Reading an antibody interface on an archaeal RelE/ParE family toxin

The binder covers a mostly helical surface of the target, where leucines lie among lysines, glutamines, a glutamate and a histidine, beside a strand. The target is an archaeal RelE/ParE family toxin from a type II toxin-antitoxin system, and the binder is an antibody Fv. All structures and binding outcomes here are computed, not measured.

Target sequence: MYQVELTKLAKQFLKKLSQQNAELILKKVHTLRDNPFPKLKKLKGSKLWRLRIANYRAVIDVIISGKKIRVLRIGHRKNIY

Starting design: VH: QVQLQESGPGLVKPSETLSLTCTVSGFSVSEYFLHWVRQAPGKGLEWLGVIRYYWGTYYNTPFTSRLTISVDTSKNQFSLKLSSVTAADTAVYYCARFANMALDHWGQGTLVTVSS VL: EIVLTQSPDFQSVTPKEKVTITCRASQSVGTLLHWYQQKPDQSPKLLIKHASTLHSGIPSRFSGSGSGTDFTLTINSLEAEDAATYYCQQSQSNELTFGQGTKLEIK

In silico complex, binder last:
Amino acid sequence: MYQVELTKLAKQFLKKLSQQNAELILKKVHTLRDNPFPKLKKLKGSKLWRLRIANYRAVIDVIISGKKIRVLRIGHRKNIY
Amino acid sequence: QVQLQESGPGLVKPSETLSLTCTVSGFSVSEYFLHWVRQAPGKGLEWLGVIRYYWGTYYNTPFTSRLTISVDTSKNQFSLKLSSVTAADTAVYYCARFANMALDHWGQGTLVTVSS
Amino acid sequence: EIVLTQSPDFQSVTPKEKVTITCRASQSVGTLLHWYQQKPDQSPKLLIKHASTLHSGIPSRFSGSGSGTDFTLTINSLEAEDAATYYCQQSQSNELTFGQGTKLEIK
């Protein structure tokens, strides 16, 4: 299984959210541990991936060699890119 | 099976720190919002605070200066520390799991008496 | 802080009667209002979530209704095992609050 890591920036965004919205995001991120790639869309011109969570988006780095998923940023779909 | 169980000393002296641990099974402490709730003898339920791994903590306002909630993912436990206790802190303390915006599983509770 | 006020505080009831308990919130909680049952010397048990959704394993004689500020728990045809204290609780705020409780006793 992949190990999930969140950056300080991603954690700071989650802290601003209600428990309901933070849980929505964290549950979706947790699903990446088994098989991340079917749930991710590659960002054009980048090594990074996008995860869609309702009105939120997460920018994700998948480190295959170490079996790590790094959540680099989380934001509202309007403001993430 | 989802289970939560509180543990810690049943008697604490005034002015000292009350320390409790909730051991969980059937889920990881990193997967849910986890709460502490207390009930003074013969009284109603009083919410104390919540922790969520990666999210942080949120405490009931009167307790913000005295309460610390923490999580130990390696032991699958989360803990409560309440400093500077008085007789008013005598209560049954419950740990509970938060799922689908409600507290769906509760520990059996543990009585803590604050007495000289 | 969202204050939840239950009514009545206490009710003595006859088996097979219909029982109604109300919960009023000091400000809107939408449908994020939940009901718990606590029998003597036991931990609380979730009965109803999101105002009206019956929790798994809870008998169908329990039902809930309401939204916003006014909520009702109903027990259709009370049974002796339903003697307990009932609490409403809101999760609209990150600071969760409970009602003061309603104690039901059997006549």
């Amino acid at each position: 299984m992949y190990q999930v890591e969140l950056t300080k920036l991603a954690k700071q965004f989650l802290k601003k959210l209600s428990q309901q919205n933070a849980e929505l995001i964290l549950k979706k991120v947790h699903t990446l541990r088994d098989n991340p790639f079917p749930k991710l869309k590659k960002l054009k011109g980048s090594k990074l991936w996008r995860l869609r969570i309702a009105n939120y988006r997460a920018v994700i780095d998948v480190i295959i060699s170490g079996k790590k998923i790094r959540v680099l940023r989380i934001g509202h779909r309007k403001n993430i890119y | 099976q989802v289970q939560l169980q509180e543990s810690g000393p049943g008697l604490v002296k005034p002015s000292e720190t009350l320390s409790l641990t909730c051991t969980v099974s059937g889920f990881s402490v990193s997967e849910y919002f986890l709460h502490w709730v207390r009930q003074a003898p013969g009284k109603g339920l009083e919410w104390l605070g919540v922790i969520r791994y990666y999210w942080g903590t949120y405490y009931n306002t009167p307790f913000t200066s005295r309460l610390t909630i923490s999580v130990d993912t390696s032991k699958n436990q989360f803990s409560l520390k309440l400093s500077s206790v008085t007789a008013a802190d005598t209560a049954v303390y419950y740990c509970a799991r938060f799922a689908n915006m409600a507290l769906d599983h509760w520990g059996q509770g543990t009585l803590v008496t604050v007495s000289s | 802080e969202i204050v939840l006020t239950q009514s009545p505080d206490f009710q003595s009831v006859t088996p097979k009667e219909k029982v109604t308990i109300t919960c009023r919130a000091s400000q809107s909680v939408g449908t994020l209002l939940h009901w718990y049952q606590q029998k003597p010397d036991q931990s609380p048990k979730l009965l109803i979530k999101h105002a009206s959704t019956l929790h798994s394993g809870i008998p169908s004689r329990f039902s809930g209704s309401g939204s916003g500020t006014d909520f009702t728990l109903t027990i259709n045809s009370l049974e002796a095992e339903d003697a307990a204290t009932y609490y409403c609780q809101q999760s609209q705020s990150n600071e969760l609050t409970f009602g003061q409780g309603t104690k039901l006793e059997i006549k």

Binder residues carry VH or VL and are numbered sequentially along each chain; residues without a chain label belong to the target. Each variant is built on the best design so far and compared with it.

VH G56 makes no steady contact with the target. What does VH G56->A do to binding?

Prediction: It impairs binding, and no reliable pose emerges. Contacts do not explain this; the loop may need glycine's backbone freedom.

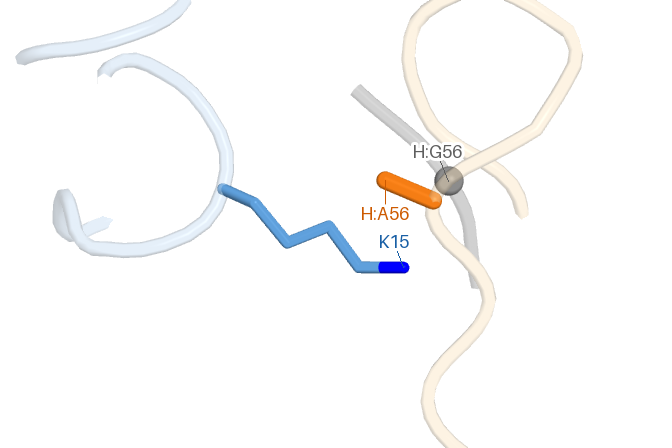
VH G56->A on the earlier pose near K15, with the old side chain gray, the new one orange and target residues blue. Each close-up shows one of several predicted models, with close polar atoms joined by dashes; the discussion ignores those that don't recur across predictions.

VH R52 forms a salt bridge with E23 and rests against L26. In what direction, if any, does VH R52->K move binding?

Prediction: Downward, with the pose left uncertain. Lysine keeps the charge, so arginine's reach or shape probably matters in this setting.

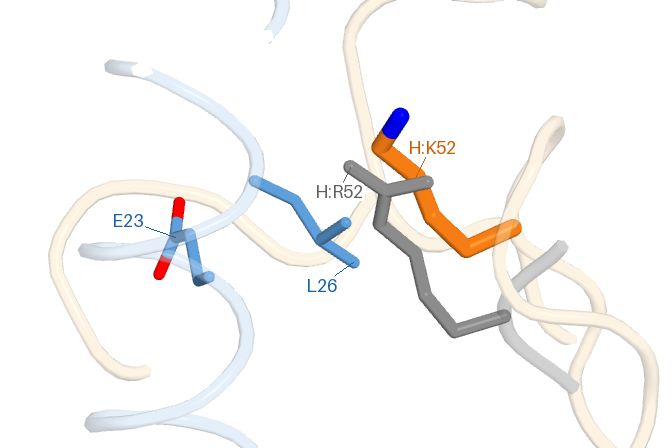
VH R52->K beside target E23 and L26.

VH F33 lies against Q19 and E23, while VH Y54 touches L6 and K11 and hydrogen-bonds to the V4 backbone. Is binding stronger or weaker with VH F33->V + VH Y54->L?

Prediction: Far weaker, with no dependable pose. Smaller aliphatic groups may cover too little surface, though neither mutation is isolated.

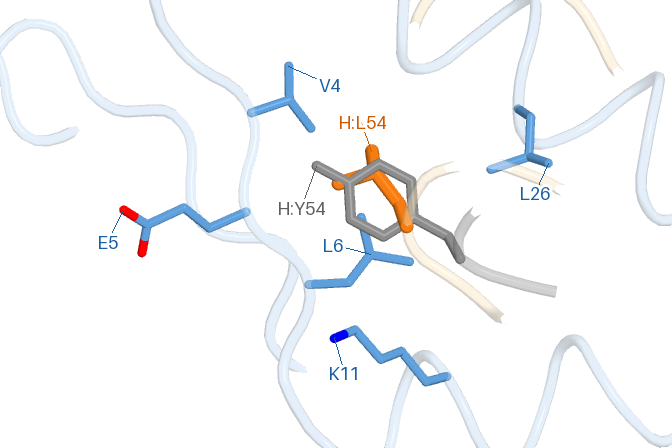
VH Y54->L with target V4, L6 and K11.

VL N94 hydrogen-bonds with Q19, and VH Y54 meets V4, L6 and K11. Would ordering VH Y54->S + VL N94->V give you a better binder?

Prediction: No, a much worse one that cannot be placed confidently. Losing the ring, the amide or both could be responsible.

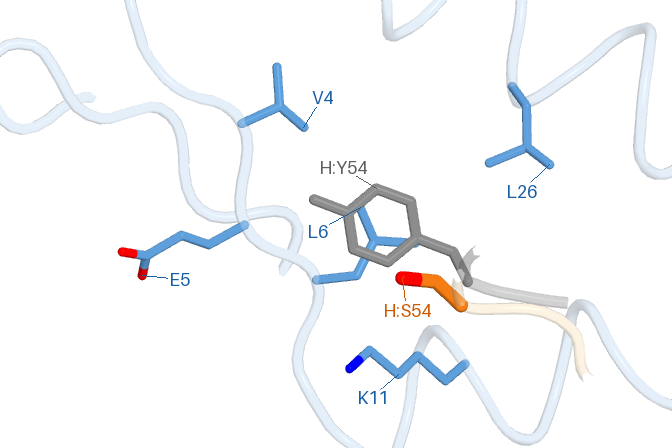
VH Y54->S on the earlier pose, near target V4, L6 and K11.

True or false: VH F33->L, replacing the ring against Q19 and E23, changes binding very little?

Prediction: False; binding deteriorates sharply and the pose becomes unreliable. Leucine is also hydrophobic, which suggests that the broad, flat ring is what counts.

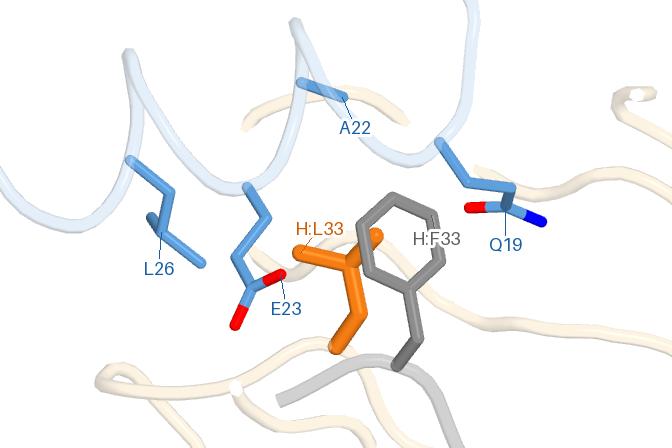
VH F33->L with target Q19, A22, E23 and L26.

VH W55 touches L14 and Q19 and hydrogen-bonds to the L14 backbone. What does VH W55->R do to binding?

Prediction: It leaves binding about unchanged and is not kept. The pose shifts, with arginine lying along K15 and bonding to its backbone. New bonds from VH S28 and VH S30 to H30 may offset lost packing against Q20, E23 and L26.

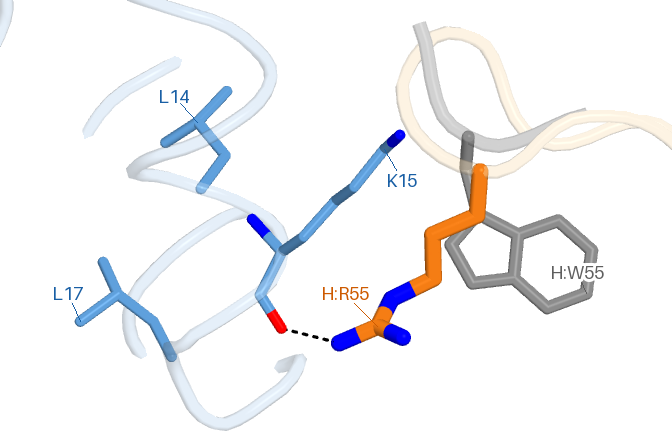
VH W55->R near target L14, K15 and L17, with the old binder laid onto the new pose.

In what direction, if any, does binding move with VL N94->H, which replaces an asparagine bonded to Q19?

Prediction: Upward, making this the best design so far. Histidine hydrogen-bonds to the K15 and L17 backbones, and both bonds to and rests against Q19. VH Y54 also gains a bond to H30. This wider polar network probably explains the gain.

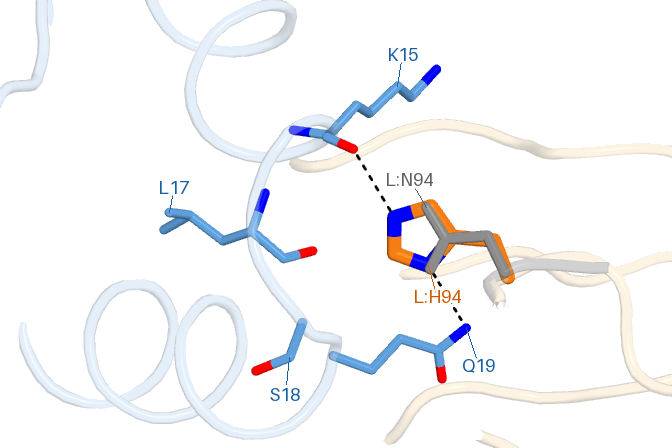
VL N94->H near target K15, L17 and Q19, with the old binder laid onto the new pose.

VH W55 now sits against L14, K15 and L26. Which word fits binding with VH W55->Y, stronger or weaker?

Prediction: Much weaker, without a trustworthy pose. In this particular design, the smaller ring may fit the leucine patch poorly.

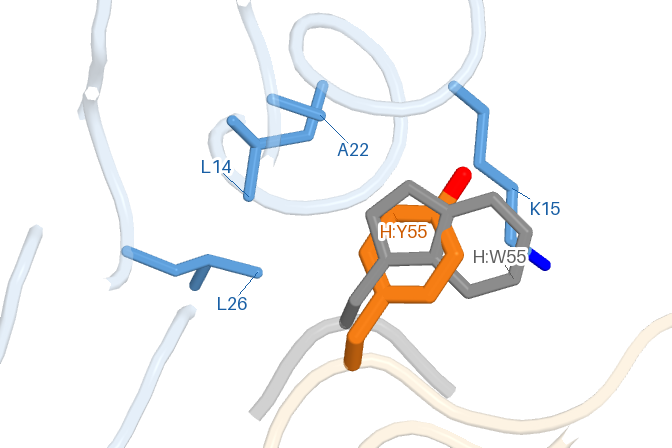
VH W55->Y with target L14, K15 and L26.

VH S30 only grazes H30, while VH R52 engages E23 and L26. Would ordering VH S30->N + VH R52->L get you a better binder?

Prediction: No, a far worse one. Asparagine brushes H30 and R33, and leucine keeps the L26 contact without the salt bridge. Bonds from VH Y54 to H30 and VH T57 to K15 also vanish, so the damage may be spread across the loop.

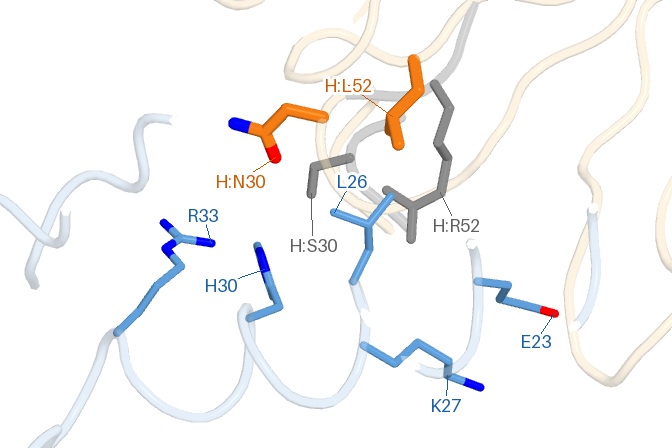
VH S30->N + VH R52->L with target E23, L26, H30 and R33.

VH M101 leans on Q20, and VL H94 bonds to K15, L17 and Q19. True or false: VH M101->G + VL H94->N changes binding very little?

Prediction: False; binding improves, and both mutations carry forward. Glycine hardly reaches Q20, the restored asparagine bonds to the K15 backbone, and VL H50 gains a hydrogen bond to Q20. Removing methionine may make room for that bond, although its effect is not tested alone.

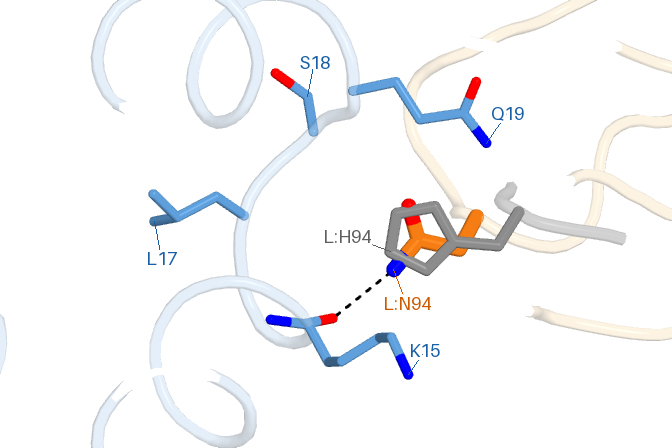
VL H94->N with target K15, L17 and Q19.

VL S91 and VL L96 make only glancing contact, with S18 and Q19 respectively. What does VL S91->M + VL L96->Y do to binding?

Prediction: It impairs binding. Methionine skims Q19, while tyrosine presses against it and adds a hydrogen bond. These contacts do not account for the loss.

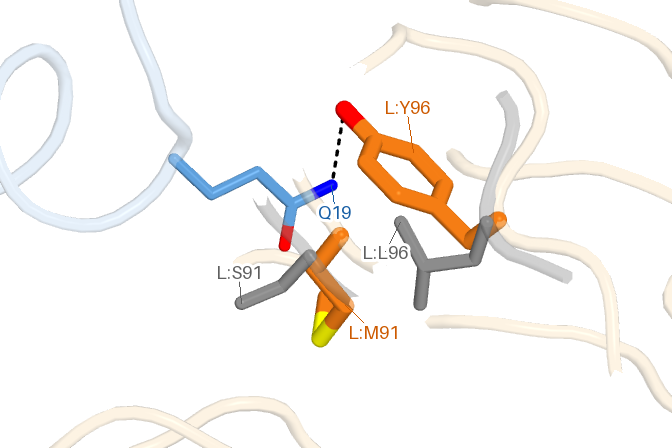
VL S91->M + VL L96->Y around target Q19.

VH E31 brushes E23 and K27, and VL N94 bonds to the K15 backbone. Which way, if any, does VH E31->D + VL N94->D move binding?

Prediction: Steeply downward, with no convincing pose. One possible cause is that aspartate's side chain cannot donate a hydrogen bond to a backbone carbonyl, but either mutation may contribute.

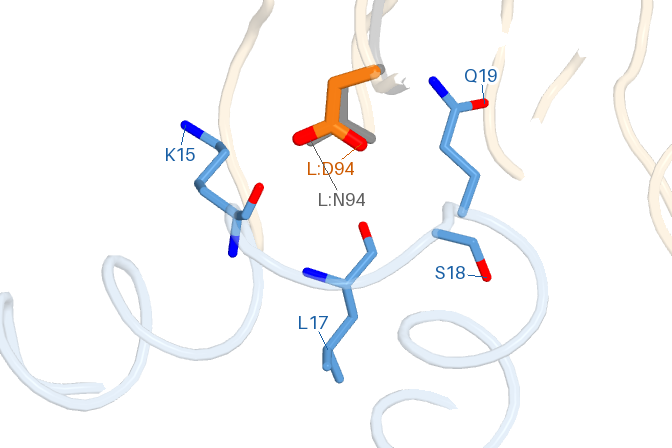
VL N94->D on the earlier pose, near target K15, L17 and Q19.

VH R52 still holds E23 and L26, and VL L96 just reaches Q19. Is binding stronger or weaker with VH R52->N + VL L96->W?

Prediction: Neither; it is about equal, and the variant is set aside. Asparagine only grazes L26, but tryptophan and VH V50 settle against Q19, and VH E31 forms a salt bridge with R33. Gains elsewhere can apparently make up for losing the bridge to E23.

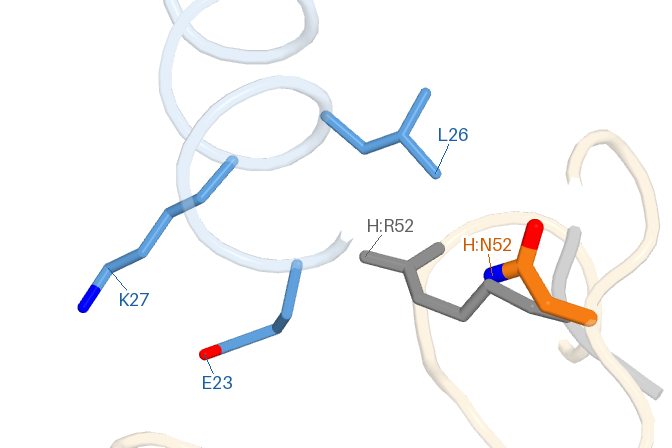
VH R52->N with target E23, L26 and K27.

VH E31 lightly touches E23 and K27, whereas VH Y54 nestles among V4, L6, L26 and H30, bonding to the last. Would ordering VH E31->A + VH Y54->E give you a better binder?

Prediction: No, a worse one. Alanine makes no lasting contact, glutamate retains only L6 and the H30 bond, and VH R52 loses its salt bridge. Poorer coverage of the hydrophobic patch is a plausible contributor.

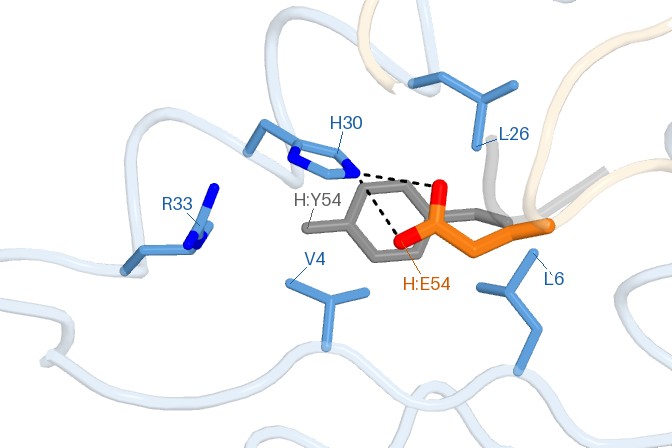
VH Y54->E with target V4, L6, L26 and H30.

VH R52 meets E23 and L26, and VH W55 covers L14, K15 and L26. True or false: VH R52->K + VH W55->T changes binding very little?

Prediction: False; binding deteriorates greatly. Lysine touches Q19 instead of pairing with E23, and threonine keeps both leucines but loses K15, as does VH T57. The cost likely reflects these combined losses, despite new bonds from VH N100.

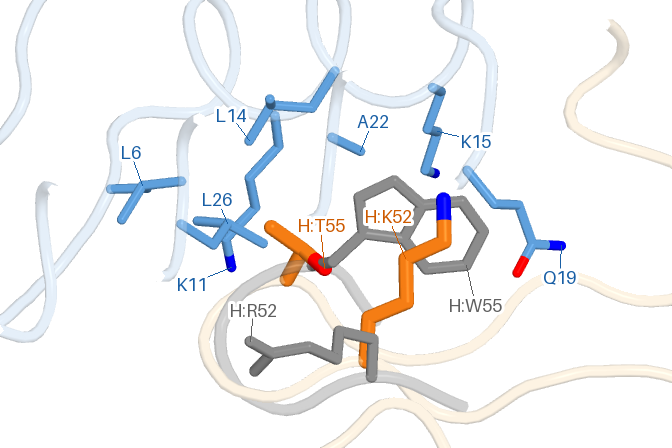
VH R52->K + VH W55->T with target L14, K15, Q19 and L26.

VH E31 skims E23 and K27, while VH F33 spans Q19, A22, E23 and L26. What does VH E31->N + VH F33->S do to binding?

Prediction: It impairs binding severely. Asparagine bonds to H30, but serine scarcely reaches L26. The VH H35 bond to Q19 and the VH R52 salt bridge disappear too. Given the result with leucine at VH position 33, the missing ring is the likelier cause.

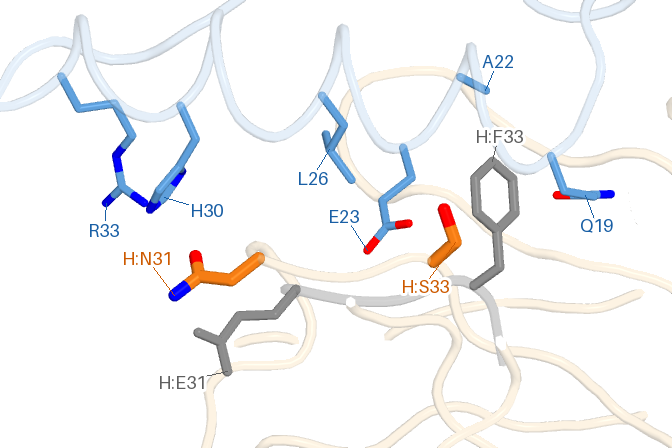
VH E31->N + VH F33->S with target Q19, E23, L26 and H30.

VH W55 lies over L14, K15 and L26, and VL E95 has no stable target contact. In what direction, if any, does VH W55->Y + VL E95->P move binding?

Prediction: Upward, and both mutations are kept. Tyrosine covers the same residues and bonds to K15 through its own backbone. VH Y58 also meets K15, while VL N94 and VL L96 engage Q19. Proline stays off the target but may stiffen its loop favorably. Tyrosine alone fares badly in an earlier design, so its value seems to depend on context.

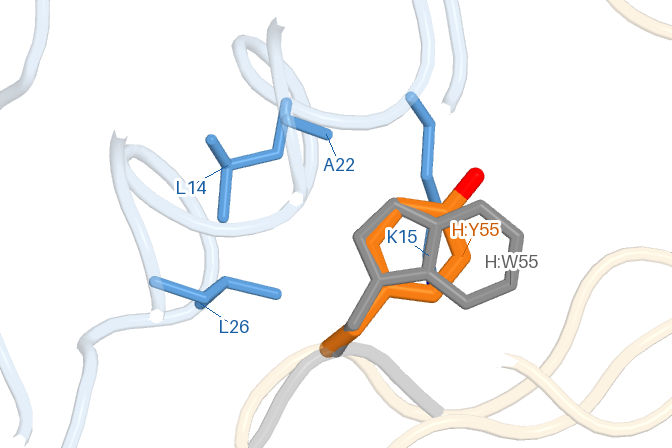
VH W55->Y with target L14, K15, A22 and L26.

VH F98 rests on Q19 and Q20, and VL L96 on Q19. Which word fits binding with VH F98->M + VL L96->H, stronger or weaker?

Prediction: Weaker. Methionine keeps Q19 but loses Q20, while histidine touches Q19 and bonds to it. The new bond may not repay the loss of the aromatic ring, though the two effects cannot be separated.

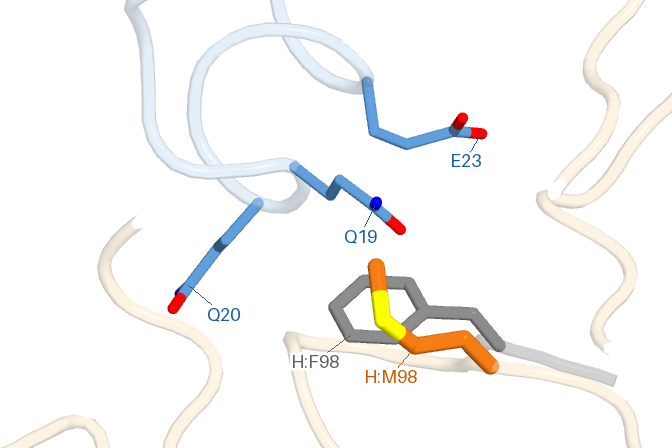
VH F98->M with target Q19, Q20 and E23.

The best design overall differs from the start by VH W55->Y + VH M101->G + VL E95->P. It is predicted to bind far better, with a confidently modelled interface.

Final design: VH: QVQLQESGPGLVKPSETLSLTCTVSGFSVSEYFLHWVRQAPGKGLEWLGVIRYYYGTYYNTPFTSRLTISVDTSKNQFSLKLSSVTAADTAVYYCARFANGALDHWGQGTLVTVSS VL: EIVLTQSPDFQSVTPKEKVTITCRASQSVGTLLHWYQQKPDQSPKLLIKHASTLHSGIPSRFSGSGSGTDFTLTINSLEAEDAATYYCQQSQSNPLTFGQGTKLEIK

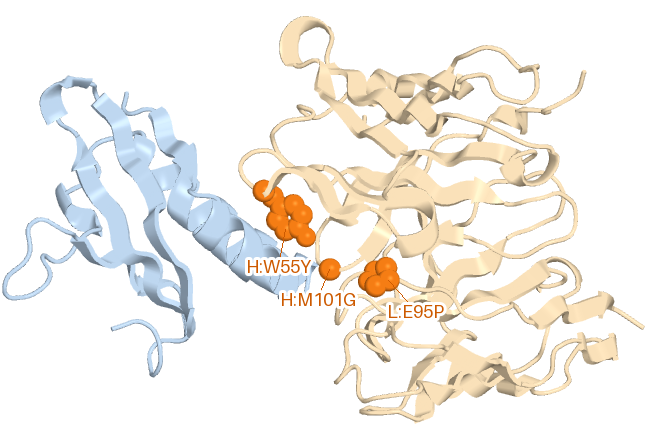
The final complex, with the target pale blue, the binder pale orange and side chains that differ from the start as orange spheres.

Against this target, the predictions favor aromatic rings across the helical face and its neighboring strand: VH F33 over Q19, A22, E23 and L26, VH Y54 among V4, L6, L26 and H30, and VH F98 against Q19 and Q20. At VH position 55, tryptophan or tyrosine can cover L14, K15 and L26, but tyrosine succeeds only in the design that also carries VL P95, VL N94 and VH G101. Arginine is the safest choice at VH position 52, although in the final design it rests on L26 without the salt bridge.

Around these rings, the predictions favor neutral hydrogen-bonding groups: asparagine or histidine at VL position 94 for the K15 backbone and Q19, VH H35 for Q19, the VH T57 backbone for K15, and VL H50 for Q20, accompanied by glycine at VH position 101. They argue against shrinking the rings at VH positions 33 and 54 or replacing VH G56 with alanine. More tentatively, since the mutations come in pairs, they disfavor valine or aspartate at VL position 94 and trading VL L96 for another hydrogen bond to Q19.